The target is Sm protein F, with the sequence: MAATMPINPKPFLNGLTGKPVMVKLKWGHEYKGYLVSVDGYMNLQLANTEEHIDGNCTGNLGEVLIRCNNVMYIRGVEEEDEEGEMKD

The starting binder is a nanobody (VHH), numbered sequentially along its chain: QVQLQESGGGLVQPGGSLTLSCAASGYIDDIQFDGWFRQAPGKENEGVAAINVEDGSTTYADSVKGRFTISRDNAKDTVYLRMNSLKPEDTAIYYCASFQYDYEEGVYPFYWGQGTQVTVSS

All complexes described here are computer models, and the binding outcomes are predictions drawn from them, not measurements.

The first candidate, G106I, is predicted to diminish binding. Gly106 in the binder's CDR3 makes a backbone hydrogen bond with target Gly76, whereas the isoleucine variant cannot be placed reliably on the target. A branched side chain may crowd this close approach or restrict the loop's shape. The starting design remains the baseline.

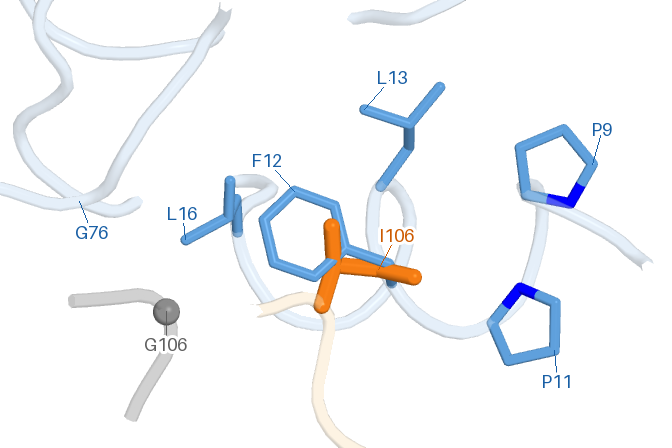
G106I overlaid on the earlier pose near target Phe12 and Gly76, with the old side chain in gray, the new one in orange and target residues in blue. These views use one predicted model apiece and draw its polar contacts as dashes; the text follows the consensus of the predictions, so the two can differ.

Y103L/P109Q ranks lower than the baseline and is set aside. In CDR3, Tyr103 lies against target Phe12 and Pro109 against target Tyr73. Both ring-to-ring contacts are given up at once, and no dependable pose emerges, so the loss cannot be assigned to either replacement.

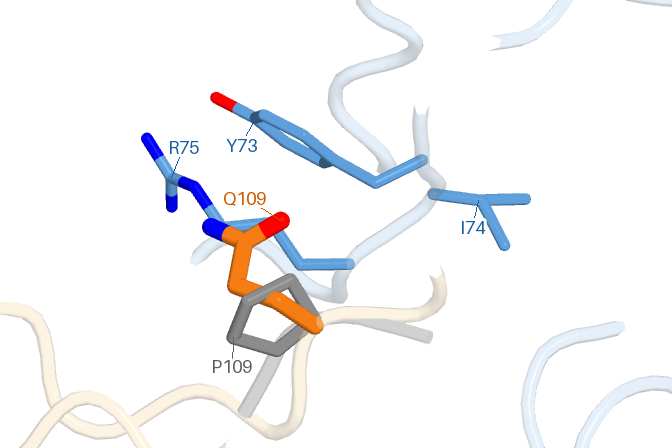
P109Q overlaid on the earlier pose, beside target Tyr73, Ile74 and Arg75.

With Y101L/F110A, predicted affinity is lower, and the baseline stays. CDR3's Tyr101 rests on target Pro6, while Phe110 covers target Pro9 and Phe12 and pairs its backbone with target Ile74. The variant's placement is uncertain. Shrinking Phe110 to alanine plausibly removes important hydrophobic packing, though the two changes are not separated here.

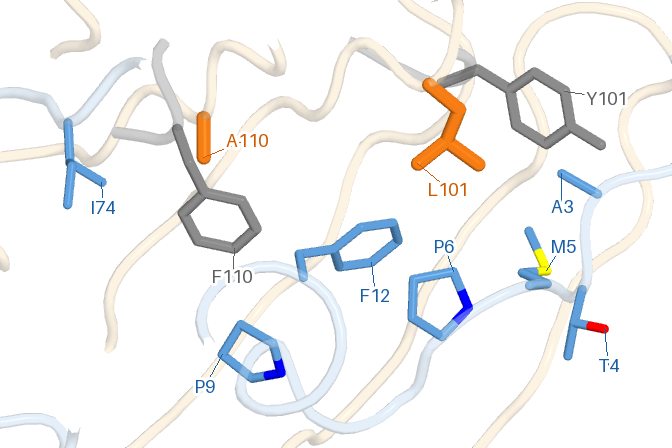
Y101L and F110A with target Pro6, Pro9, Phe12 and Ile74.

F33Q is predicted to be beneficial and becomes the baseline. In CDR1, Phe33 contacts Met5 in the target's N-terminal tail, while the glutamine meets Thr4 instead. CDR2 also gains contacts: Ala50 touches target Pro6, and Thr59 packs against target Thr4 and hydrogen-bonds to its backbone. The slimmer, polar side chain may let the tail settle more closely against the binder.

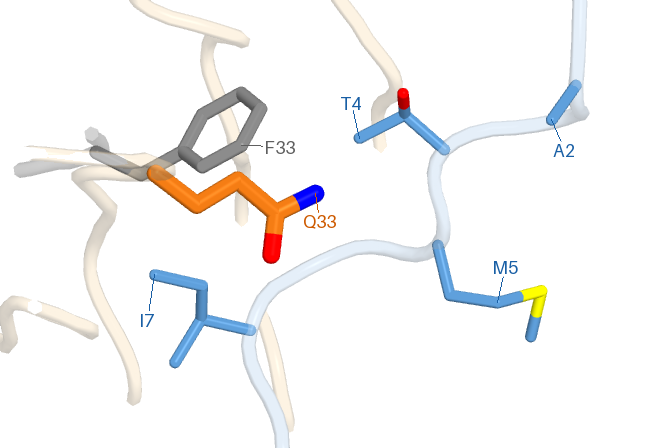
F33Q alongside target Thr4, Met5 and Ile7.

The modelled interaction gets weaker with Y111L, which is not kept. CDR3's Tyr111 lies across Met72 and Tyr73 on a target strand, and the leucine variant has no well-defined pose. Leucine is hydrophobic too, so the broad, flat ring may be what suits this surface.

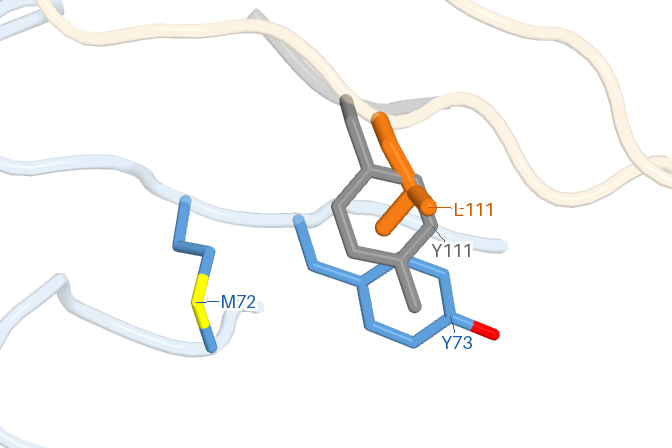
Y111L next to target Met72 and Tyr73.

E105Y/Y111E is predicted to be strongly deleterious, and the baseline holds. Glu105 in CDR3 has no lasting target contact, while the binder's Tyr111 again gives up its packing on target Met72 and Tyr73. No reliable complex results. A carboxylate is probably a poor match for that largely nonpolar patch, but the new tyrosine could also contribute.

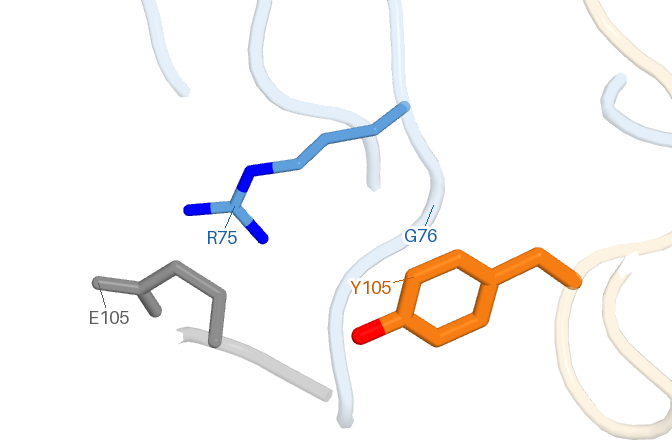
E105Y overlaid on the earlier pose, near target Arg75 and Gly76.

F99N/Y108K is predicted to boost binding, and both CDR3 replacements are carried forward. Phe99 packs against target Phe12, whereas Asn99 only grazes target Ile7. Tyr108 brushes target Phe12 and Arg75, and Lys108 does much the same, adding a light touch on Ile74.

Elsewhere, binder Tyr101 gains target Met1 and Ala2, binder Tyr103 regains target Phe12, and binder Thr59 loses its hydrogen bond to target Thr4. Removing two bulky rings may let CDR3 reseat, but neither replacement can be credited alone.

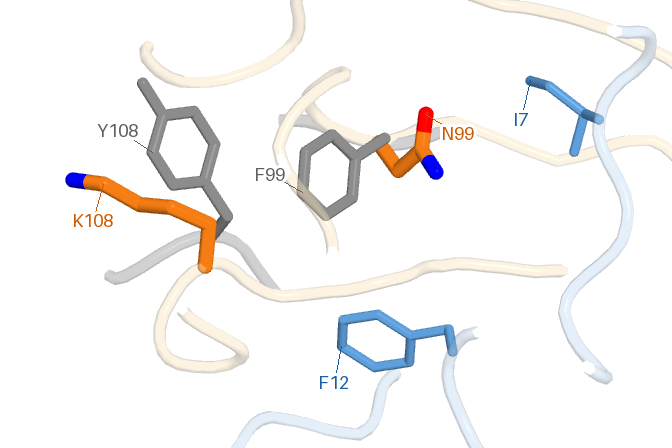
F99N and Y108K with target Ile7 and Phe12.

F110H ranks far below the new baseline and is dropped. The binder's Phe110 now contacts target Ile7, Asn8, Pro9 and Phe12. Histidine keeps the backbone hydrogen bond to target Ile74 but packs only against Phe12, and binder Tyr101 and Tyr103 lose contacts as well. The smaller, more polar ring appears to fill this hydrophobic site poorly.

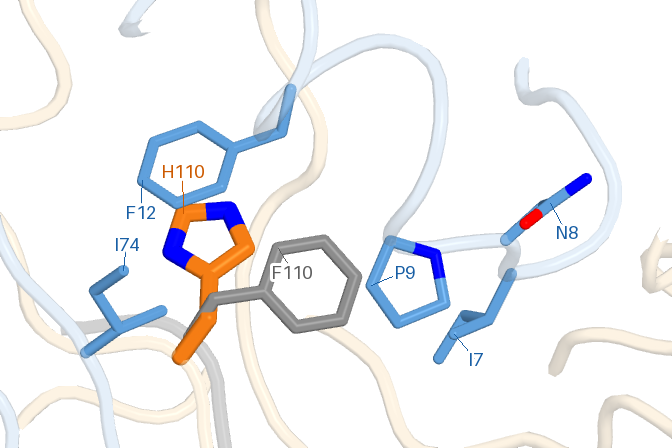
F110H among target Ile7, Asn8, Pro9, Phe12 and Ile74.

Predicted affinity falls sharply with G35R, leaving the baseline unchanged. Gly35 in CDR1 is in marginal contact with target Ile7, and the arginine variant finds no convincing pose. A long, charged side chain probably takes up room that the target's tail needs.

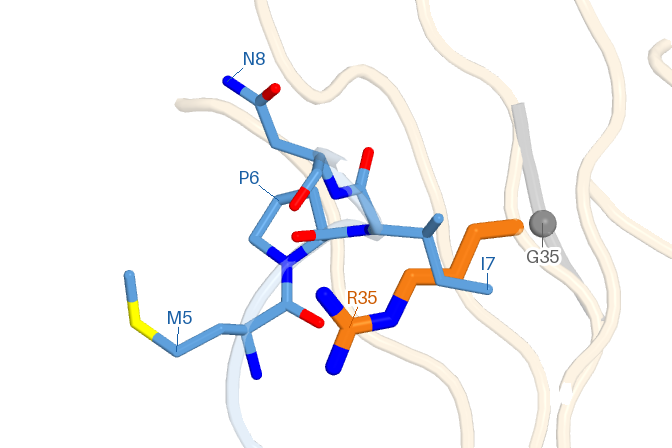
G35R overlaid on the earlier pose, by target Met5, Pro6, Ile7 and Asn8.

V107F makes the modelled interaction stronger and joins the baseline. Val107 in CDR3 only skims target Arg75, Gly76 and Glu78, while phenylalanine packs along Gly76, Val77 and Glu78. The larger ring seems to reach a surface at the end of the target strand that valine is too short to cover.

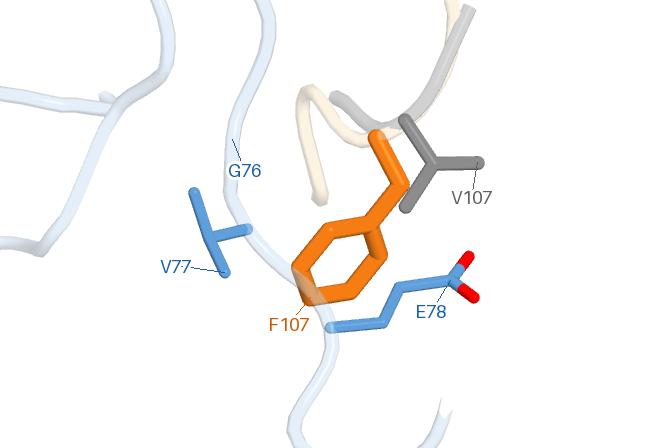
V107F against target Gly76, Val77 and Glu78.

F110Y is predicted to diminish binding greatly and is not adopted. Tyrosine keeps the packing on target Pro9 and Phe12 and the backbone bond to Ile74, but exchanges packing on Ile7 and Asn8 for a hydrogen bond to the Ile7 backbone. Binder Asn45 switches its hydrogen bond from target Asn8 to Gly40, and other contacts along the tail shift. The added hydroxyl may disturb a snug nonpolar site by more than its hydrogen bond repays.

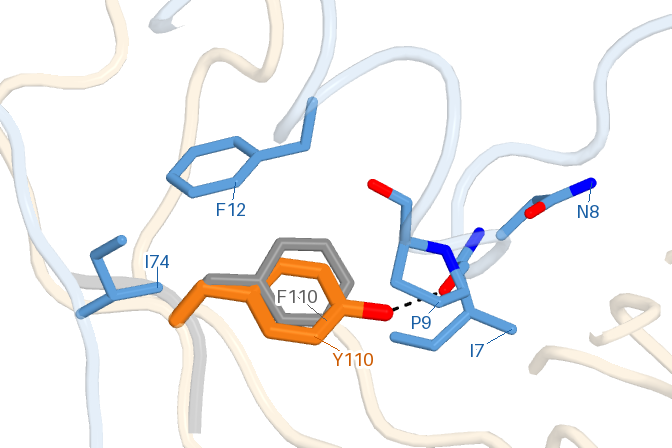
F110Y with target Ile7, Asn8, Pro9, Phe12 and Ile74.

Y101A is predicted to be neutral, so the baseline keeps its tyrosine. Binder Tyr101 lies against target Met1, Ala2 and Ala3, and alanine makes no persistent contact. Packing on the very tip of the tail, which is probably mobile, appears to be worth little. This suggests that F110A was the more costly part of Y101L/F110A.

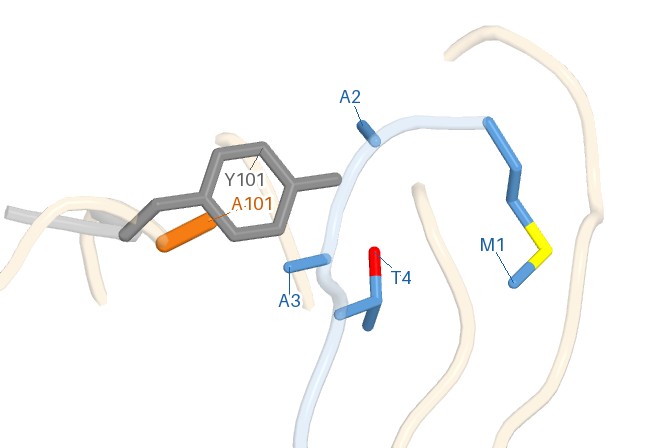
Y101A near target Met1, Ala2, Ala3 and Thr4.

D34W/F110Y ranks much lower, and neither replacement is retained. At CDR1 position 34, aspartate and tryptophan alike only graze target Ile7. Binder Tyr110 again hydrogen-bonds to the Ile7 backbone and loses Asn8, although this time it also packs against Ile7. F110Y alone already causes a large predicted loss, and the tryptophan does not rescue it.

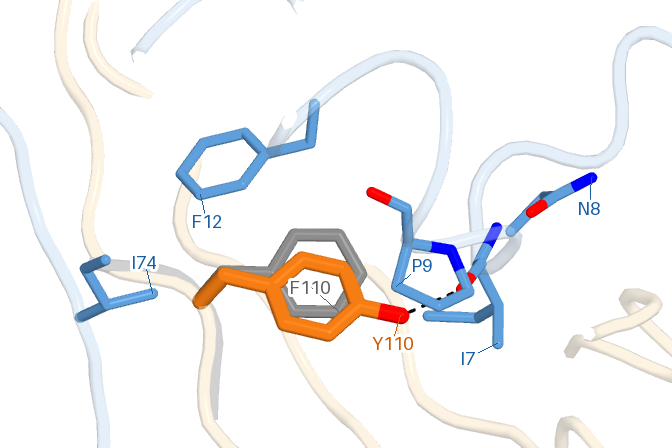
F110Y from this candidate, with target Ile7, Asn8, Pro9, Phe12 and Ile74.

With P109E, the modelled interaction gets much weaker, and the baseline stands. Binder Pro109 rests on target Tyr73, whereas glutamate leaves that ring for target Arg75, with no salt bridge seen despite the opposite charges. Binder Lys108 gains packing on target Phe12, but binder Gln33 and Tyr101 lose tail contacts. Proline may both fit the aromatic ring and hold the backbone next to Phe110 in shape.

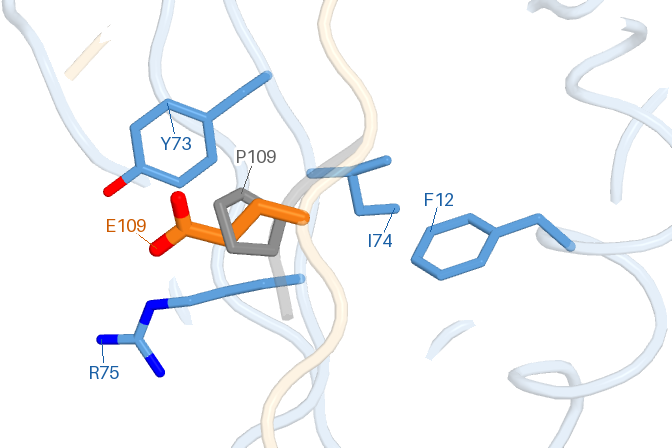
P109E beside target Tyr73, Ile74 and Arg75.

P109T is predicted to be deleterious and is discarded. Threonine keeps the contact with target Tyr73 and adds Arg75, yet binder Glu44 loses its salt bridge to target Lys10, and binder Gln33 and Tyr101 lose target Ile7 and Met1, respectively. Touching Tyr73 seems not to be enough, which supports a role for proline's rigidity.

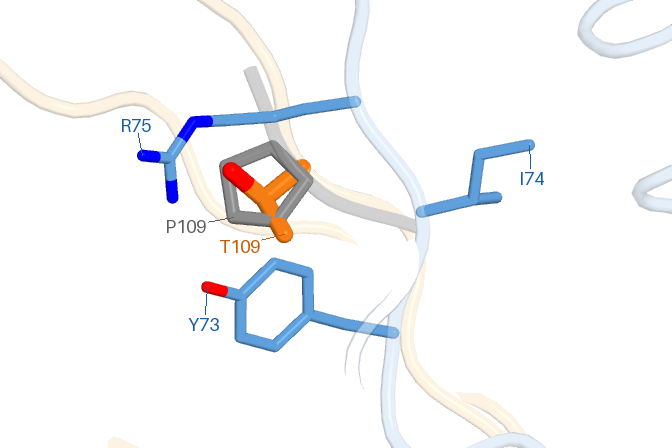
P109T beside target Tyr73, Ile74 and Arg75.

K108V gives a far lower predicted affinity and is not carried forward. Binder Lys108 only brushes target Phe12, Ile74 and Arg75, yet the valine variant cannot be positioned with confidence. Such light contacts do not explain the size of the loss. One possibility is that a β-branched residue suits this part of the loop poorly.

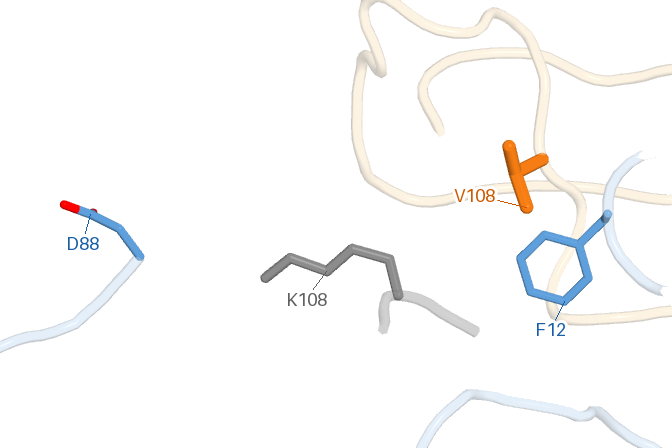
K108V overlaid on the earlier pose, with target Phe12 and Asp88.

The best design overall carries F33Q/F99N/V107F/Y108K. It ranks far above the starting nanobody, and its interface is predicted with moderate confidence.

Its sequence is: QVQLQESGGGLVQPGGSLTLSCAASGYIDDIQQDGWFRQAPGKENEGVAAINVEDGSTTYADSVKGRFTISRDNAKDTVYLRMNSLKPEDTAIYYCASNQYDYEEGFKPFYWGQGTQVTVSS

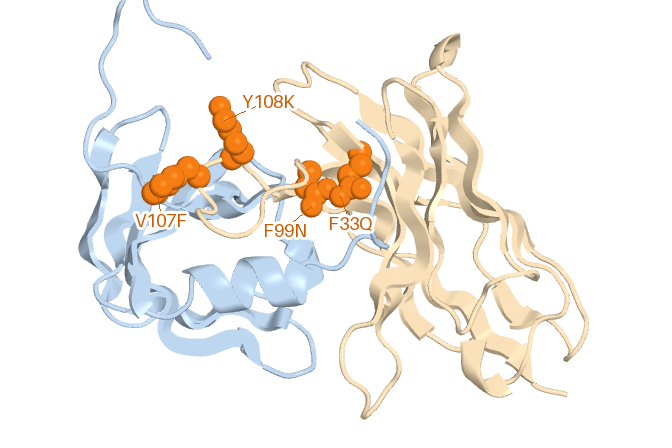
The whole final complex, with the target in pale blue, the binder in pale orange and the side chains that differ from the start as orange spheres.

Against this target, the predictions favor a binder that follows the strand from Met72 to Gly76 while covering the hydrophobic patch at Ile7, Pro9 and Phe12. Binder Gly106, Phe110 and Trp112 pair their backbones with target Gly76, Ile74 and Met72. Along this stretch, the preferred side chains are glycine at 106, a large ring such as phenylalanine at 107, lysine over valine at 108, proline at 109, a nonpolar phenylalanine at 110 and tyrosine at 111.

The framework also contributes, although no candidate tests it. Binder Trp112 and Phe37 pack against target Pro9 and Met42, and binder Glu44 forms a salt bridge with target Lys10. The target's tail appears to need room, with glutamine favored over phenylalanine at binder position 33 and glycine over arginine at 35. Asn99 is supported only together with Lys108, and the ring at 101 seems dispensable.

The models argue against polar rings at 110, removing the proline at 109 or the ring at 111, and adding bulk at 35 or 106. They also suggest that a new hydrogen bond or an extra contact does not make up for disturbing the packing and shape of CDR3.